# Side-chain swaps in a nanobody against a DUF2188 protein

The target was a DUF2188 domain-containing protein from Hyphomicrobiales.

Target sequence: MTDEPELEFSPLGGRVTRDGTSVQVYIYRVAGSDDGWTLEVADPTGMSTEWNEAFTTDRDAYEAFEAALEAEGMMQFFPEPDSTIH

Starting nanobody: DVQLVESGGGLVQPGGSLRLSCAASGFTIDIKYMGWFRQAPGKEREFIGGIRKILSEEYYAVSVKGRFTISRDNSKNTLYLQMNSLRPEDTAVYYCAAQVRSTGGERGYYIYWGQGTLVTVSS

A model of the two together, with the target as the first chain:
Amino acid sequence: MTDEPELEFSPLGGRVTRDGTSVQVYIYRVAGSDDGWTLEVADPTGMSTEWNEAFTTDRDAYEAFEAALEAEGMMQFFPEPDSTIH
Amino acid sequence: DVQLVESGGGLVQPGGSLRLSCAASGFTIDIKYMGWFRQAPGKEREFIGGIRKILSEEYYAVSVKGRFTISRDNSKNTLYLQMNSLRPEDTAVYYCAAQVRSTGGERGYYIYWGQGTLVTVSS
């Protein structure tokens, strides 16, 4: 019995820099599974924005990131460390 | 519901060390990130260091790199901050933060904050 399943990362993910700010795009799934791809975008502190849907292909996931970036810019991925959900 | 309780703050001399703990409890939610922030009087809250569950990636602010070490005990959902070579400018209230996986239709982040623990570095 294996420990935790390993993750498979798409090469379409990576560091994206725009206007002097950078995020890390992660596109991943459980290795060897037929699960859809998870899209997660992390800021330089490690906090992240995650889409709550899985994507059929890694390309679909990257296109969703591009669409979000085009529509709302980079700052959407830098959430304020403010009010809390207790 | 997630509750974060920091501990380990206190008074320490310059050059000294202190270890902070943050215990997360009361949750059925997957915690994907835990981190430390601090706030000195009259200043904005400042990121110190964090760790992501995925790949166990560690992040550090430049101001503390090499002096502070973050670690996480997943079996206890506890985050630690080892602070060495402390300086008066490290004086602040230190806050633990956690980010959980969202299950809603909005952007997938919710941030939980602890109440903070005071660290004073002074002769």

Nothing was measured experimentally; all structures and binding effects were computational predictions.

## Step 1: Gly108Lys

Following Gly108Lys, the target was predicted to be bound about as well as by the template (the best design so far, here the starting nanobody). Gly108 had shared a backbone hydrogen bond with target Glu50, whereas lysine only grazed target Thr49. Binder Tyr109 gained contact with target Ser48, perhaps compensating. The swap was not kept.

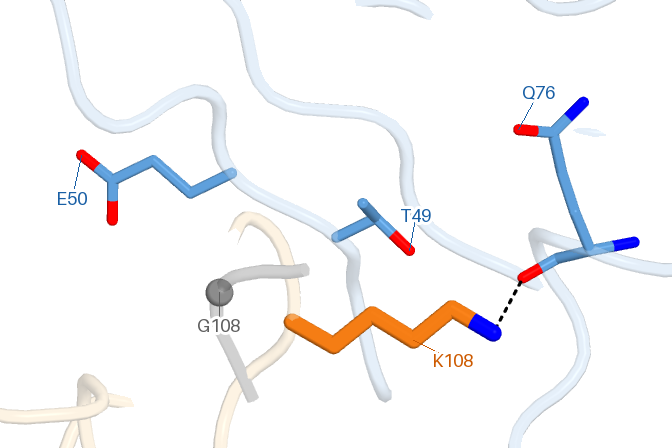
Gly108Lys, with the old residue in gray, the new in orange, and target Thr49, Glu50 and Gln76 in blue. Dashes in these pictures mark polar contacts in a single prediction; the text counts only contacts that most of the models share.

## Step 2: Arg52Asn and Gly108Thr

When Arg52Asn and Gly108Thr were introduced, the prediction was looser binding. In CDR2, Arg52 had formed a salt bridge with target Glu40 and engaged target Tyr26, Gly46 and Ser48. The shorter, neutral asparagine kept only a hydrogen bond to the Gly46 backbone. Thr108 lost the bond to target Glu50, but since lysine had been tolerated there, losing arginine seemed the likelier cause. The template stayed.

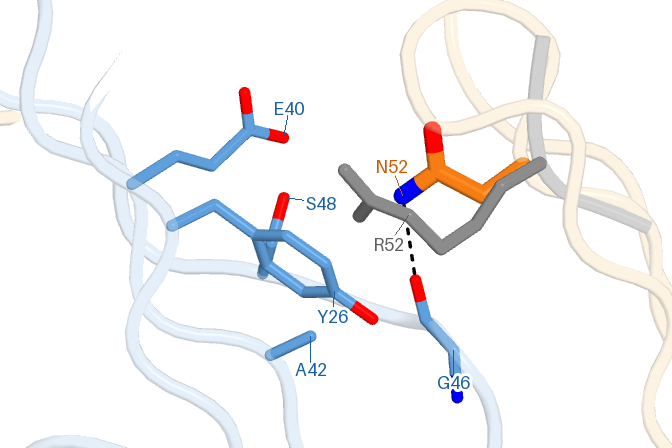
Arg52Asn beside target Tyr26, Glu40, Gly46 and Ser48.

## Step 3: Tyr33Ser, Arg101Lys and Arg107Tyr

Of the template and the variant with Tyr33Ser, Arg101Lys and Arg107Tyr, the better predicted binder was the template. In CDR1, Tyr33 had covered target Thr45, Gly46 and Met47, a surface serine hardly reached. Lys101 preserved the salt bridge to target Glu50 and Tyr107 added contacts, but binder Lys32 and Arg52 lost their bridges to target Glu40. The combination was dropped.

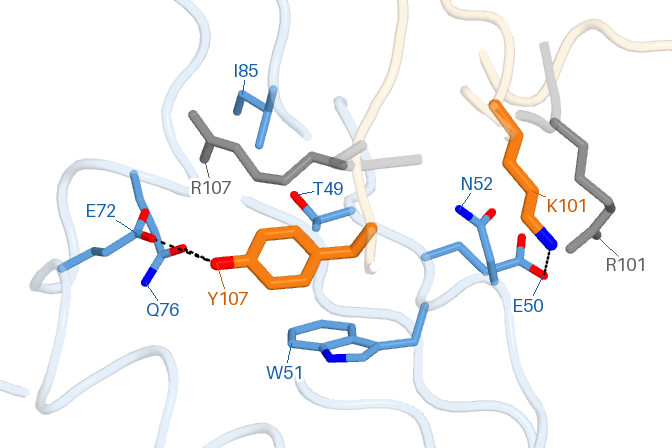
Arg107Tyr and Arg101Lys near target Thr49, Glu50, Trp51, Asn52 and Gln76.

## Step 4: Tyr33Ser, Leu55Gly and Tyr109Ser

After Tyr33Ser, Leu55Gly and Tyr109Ser, modelled binding was far worse than the template's, and the swaps were discarded. The variant could not be placed reliably on the target. Small residues had replaced bulky ones that rested on target Thr45 to Met47, Phe9 and Pro79, respectively, plausibly removing too much contact surface at once.

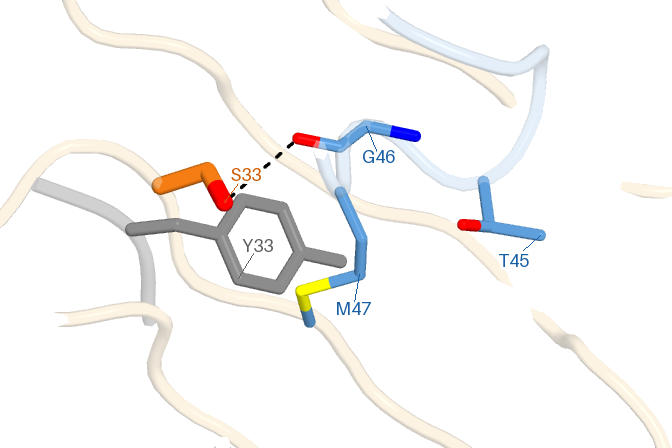
Tyr33Ser with target Thr45, Gly46 and Met47.

## Step 5: Leu55Tyr and Arg107Lys

Introducing Leu55Tyr and Arg107Lys left predicted binding roughly steady. Tyrosine lay against target Phe9, as leucine had. Lys107 retained contact with target Thr49 and added target Trp51, a salt bridge to Glu72 and a hydrogen bond to Gln76. Exposed polar bonds compete with water, which may explain why they brought no clear gain. Neither swap was kept.

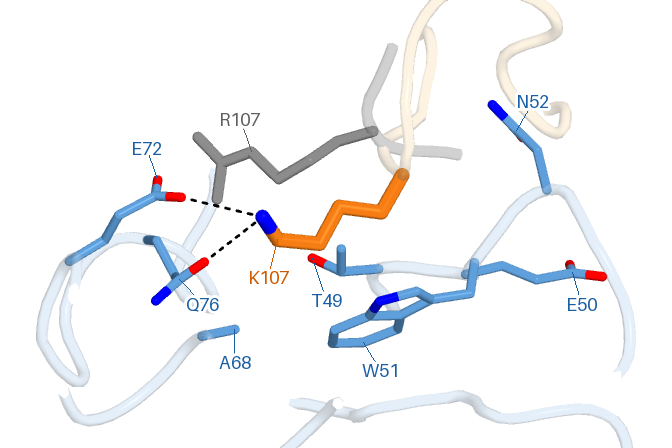
Arg107Lys among target Thr49, Trp51, Glu72 and Gln76.

## Step 6: Glu57Phe, Tyr59Asn and Tyr109Leu

Between the template and the Glu57Phe, Tyr59Asn and Tyr109Leu variant, the computed advantage went to the template, which stayed. Phenylalanine could not reproduce the hydrogen bond from Glu57 to target Tyr26. Asn59 bonded to the backbone of target Pro44 but gave up tyrosine's broad contact with that loop, and Leu109 scarcely reached target Pro79. Any of these losses could have mattered.

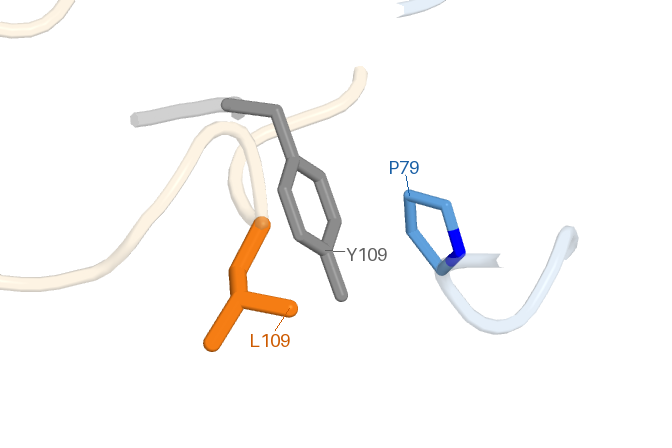
Tyr109Leu near target Pro79, with the old binder laid onto the new pose.

## Step 7: Arg107Tyr

Following Arg107Tyr alone, the target was predicted to be bound better, and this variant became the template. In CDR3, arginine had leaned only on target Thr49. Tyrosine also met target Trp51 and Ala68 and hydrogen-bonded to Gln76. A rigid ring with a polar tip apparently suited this junction of strand and helix. The setback in step 3 therefore probably came from the accompanying swaps.

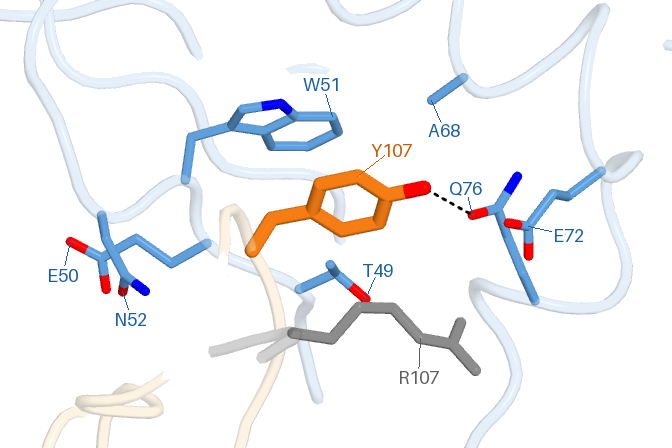
Arg107Tyr among target Thr49, Trp51, Ala68 and Gln76.

## Step 8: Tyr107Pro

With Tyr107Pro introduced, modelled binding loosened. Proline lost the tyrosine's contacts and merely brushed target Glu50. Next door, binder Glu106 lost its backbone bond with target Asn52, suggesting that proline's constrained geometry also disturbed the loop. Tyr107 was retained.

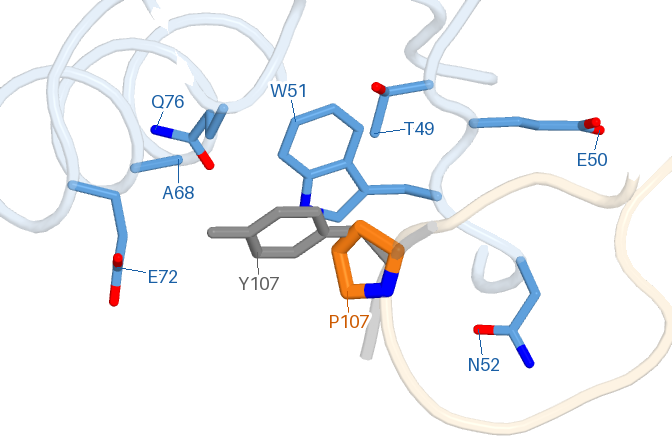
Tyr107Pro near target Thr49, Glu50, Trp51 and Asn52.

## Step 9: Tyr33Asn and Gly105Gln

Of the template and the variant with Tyr33Asn and Gly105Gln, the template was by far the better predicted binder and remained in place. No dependable pose emerged. Position 33 had again lost its ring, while glutamine may have strained the loop where the Gly105 backbone had bonded to target Asn52. Their effects could not be separated.

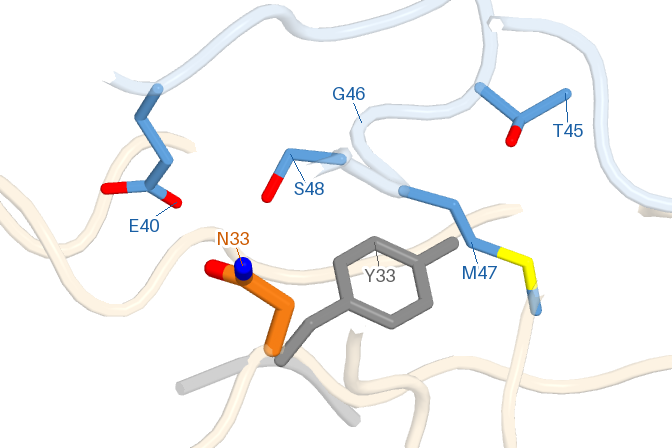
Tyr33Asn near target Thr45, Gly46 and Met47, with the variant laid onto the earlier design's pose.

## Step 10: Gly105His and Tyr109Lys

After Gly105His and Tyr109Lys, the target was expected to be bound far worse, so neither was kept. His105 maintained the backbone bond to target Asn52. Lys109 exchanged ring contact with target Pro79 for a hydrogen bond to the target's Phe78 backbone. Losing the ring or glycine's flexibility may have hurt, but the contacts did not explain so large a drop.

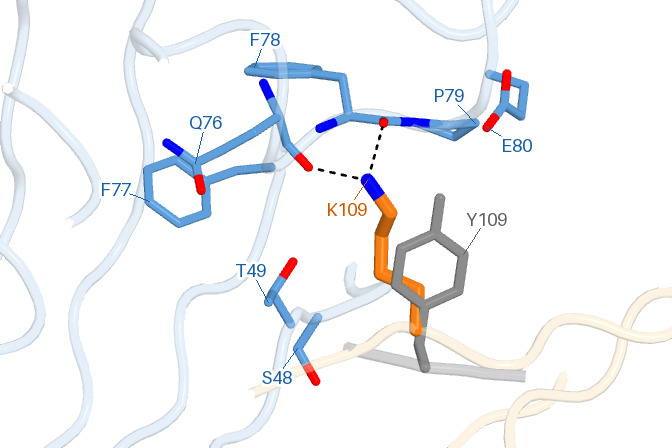
Tyr109Lys beside target Phe78 and Pro79.

## Step 11: Gln99Tyr

Introducing Gln99Tyr gave looser predicted binding. Tyrosine still touched target Met47 and reached target Pro79, but forfeited glutamine's hydrogen bond to the backbone of target Ser48. Binder Lys32 also lost its bonds to that serine. Added bulk seemed a poor substitute for an amide here, and the template stood.

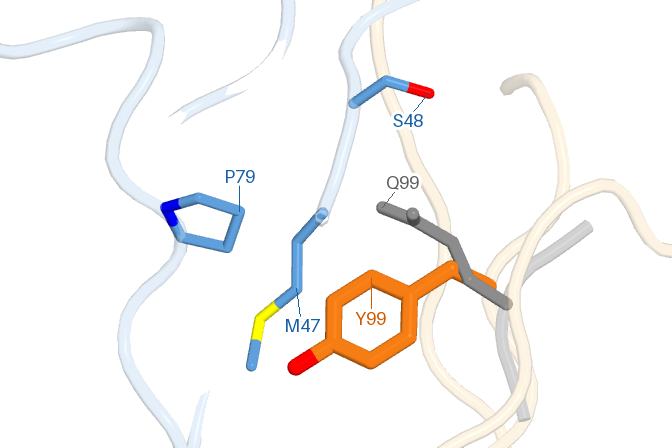
Gln99Tyr with target Met47, Ser48 and Pro79.

## Step 12: Tyr33Trp and Gln99Asn

Between the template and the Tyr33Trp and Gln99Asn variant, the better predicted binder was the variant, which became the template. Tryptophan preserved the hydrogen bond to the target's Thr45 backbone and covered target Gly46 and Met47. Asparagine, a shorter amide, kept glutamine's interactions and also nestled against target Ser48, although binder Lys32 and Arg52 lost their bonds to it. Both swaps conserved the local chemistry, and neither could be credited alone.

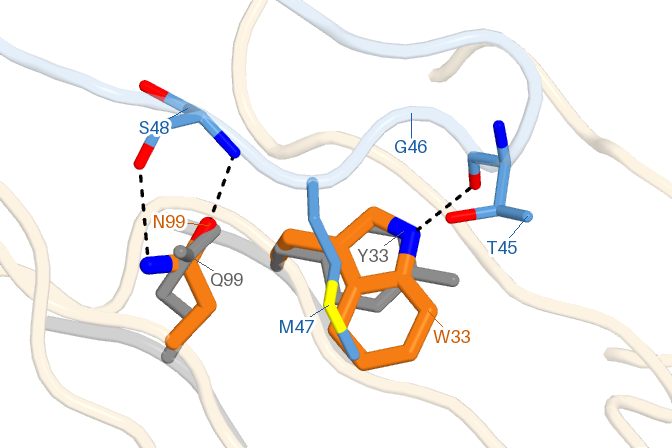
Tyr33Trp and Gln99Asn along target Thr45, Gly46, Met47 and Ser48.

## Step 13: Tyr59Gly, Gly104Pro and Gly108Met

Following Tyr59Gly, Gly104Pro and Gly108Met, computed binding fell far below the template's, with no trustworthy pose. Gly59 removed the ring that had covered target Pro44 to Gly46. The other swaps replaced glycines whose backbones had bonded to target Asn52 and Glu50, possibly reshaping CDR3. All were dropped.

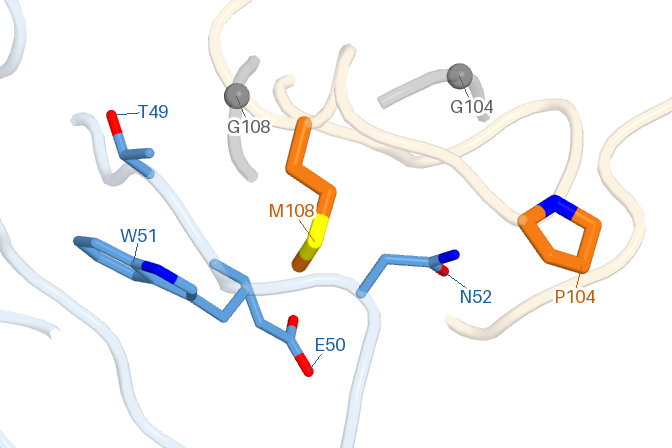
Gly108Met and Gly104Pro with target Thr49, Glu50, Trp51 and Asn52.

## Step 14: Ser102Asn, Gly104Asp and Tyr109His

When Ser102Asn, Gly104Asp and Tyr109His were introduced, predicted binding tightened, and all entered the template. His109 kept a ring against target Pro79 and added a hydrogen bond to target Thr49. Asn102 preserved a backbone bond to target Asn52, while Asp104 lost its own. Binder Phe37 gained contact with target Glu80. Histidine offered a plausible explanation, but was never tested alone.

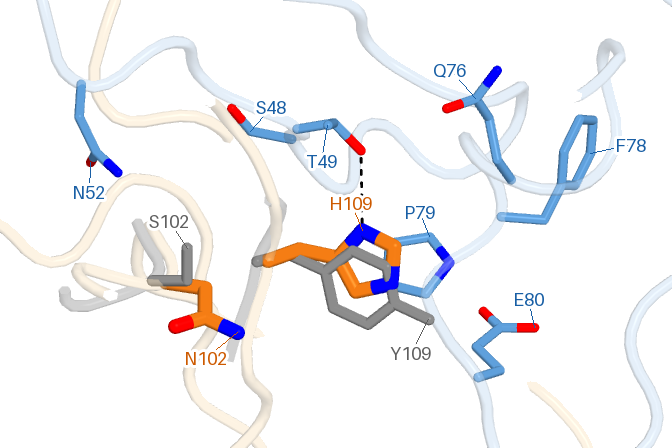
Tyr109His and Ser102Asn near target Thr49, Asn52 and Pro79.

## Step 15: Thr103Glu and Glu106Pro

Of the template and the variant with Thr103Glu and Glu106Pro, predictions strongly favored the template, which was retained. The variant's placement was uncertain. Thr103 had hardly engaged the target, but Glu106 had rested on target Trp51 and paired backbones with target Asn52. Proline lacks a backbone NH and may have broken that pairing, although Glu103 could also have been unwelcome near this acidic target.

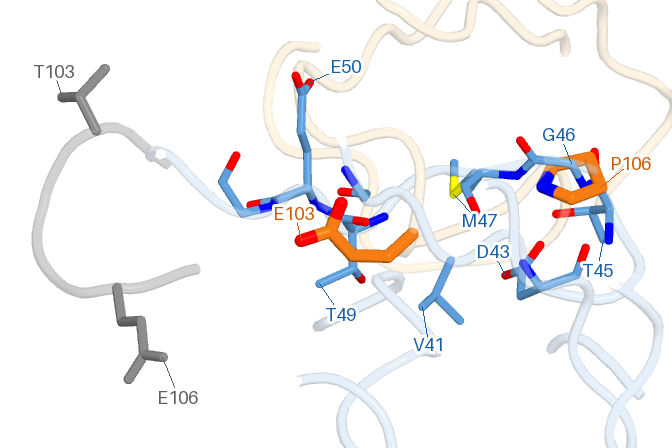
Glu106Pro and Thr103Glu with target Thr49, Glu50 and Trp51, the variant laid onto the earlier design's pose.

## Step 16: Tyr59His

After Tyr59His, the target was predicted to be bound far worse, and the swap was rejected. Histidine still met target Thr45 and Gly46, but hydrogen-bonded to the backbone of target Pro44 instead of lying against it. Binder Phe37, Arg52 and Asn99 also lost contacts. The larger tyrosine ring may have helped seat the nanobody, though these modest changes only partly explained the drop.

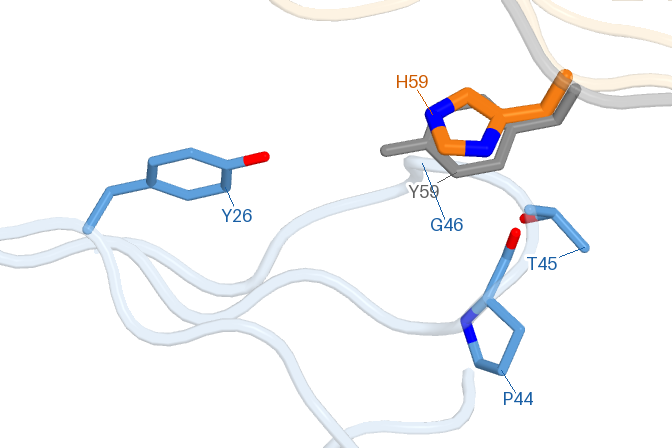
Tyr59His beside target Tyr26, Pro44, Thr45 and Gly46.

## The resulting design

The best design came from step 14 and carried Tyr33Trp, Gln99Asn, Ser102Asn, Gly104Asp, Arg107Tyr and Tyr109His. It was predicted to bind far better than the start, with a confidently modelled interface.

Final sequence: DVQLVESGGGLVQPGGSLRLSCAASGFTIDIKWMGWFRQAPGKEREFIGGIRKILSEEYYAVSVKGRFTISRDNSKNTLYLQMNSLRPEDTAVYYCAANVRNTDGEYGHYIYWGQGTLVTVSS

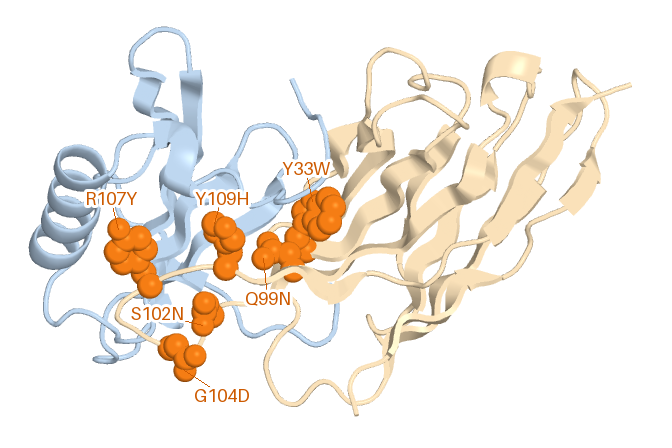
The final complex, with the target pale blue, the binder pale orange and side chains that differ from the start as orange spheres.

## What this target wants from a binder

The predictions favored rings at key binder positions: tryptophan or tyrosine at 33 over target Gly46 and Met47, tyrosine at 59 on the target's Pro44 loop, tyrosine at 107 against target Trp51 and Ala68, and histidine or tyrosine at 109 beside target Pro79. Single swaps supported 59 and 107 most directly.

Among polar residues, they favored binder Lys32 and Arg52 facing the target's acidic Glu40 and Glu50 patch, and an amide at 99 bonding to the backbone of target Ser48.

They disfavored small residues at binder position 33, replacing Tyr59, tyrosine at 99 and proline at 107. Proline at 104 or 106 and replacements of Gly105 also fared poorly, though only tried alongside other swaps. Extra contacts alone did not guarantee better predicted binding.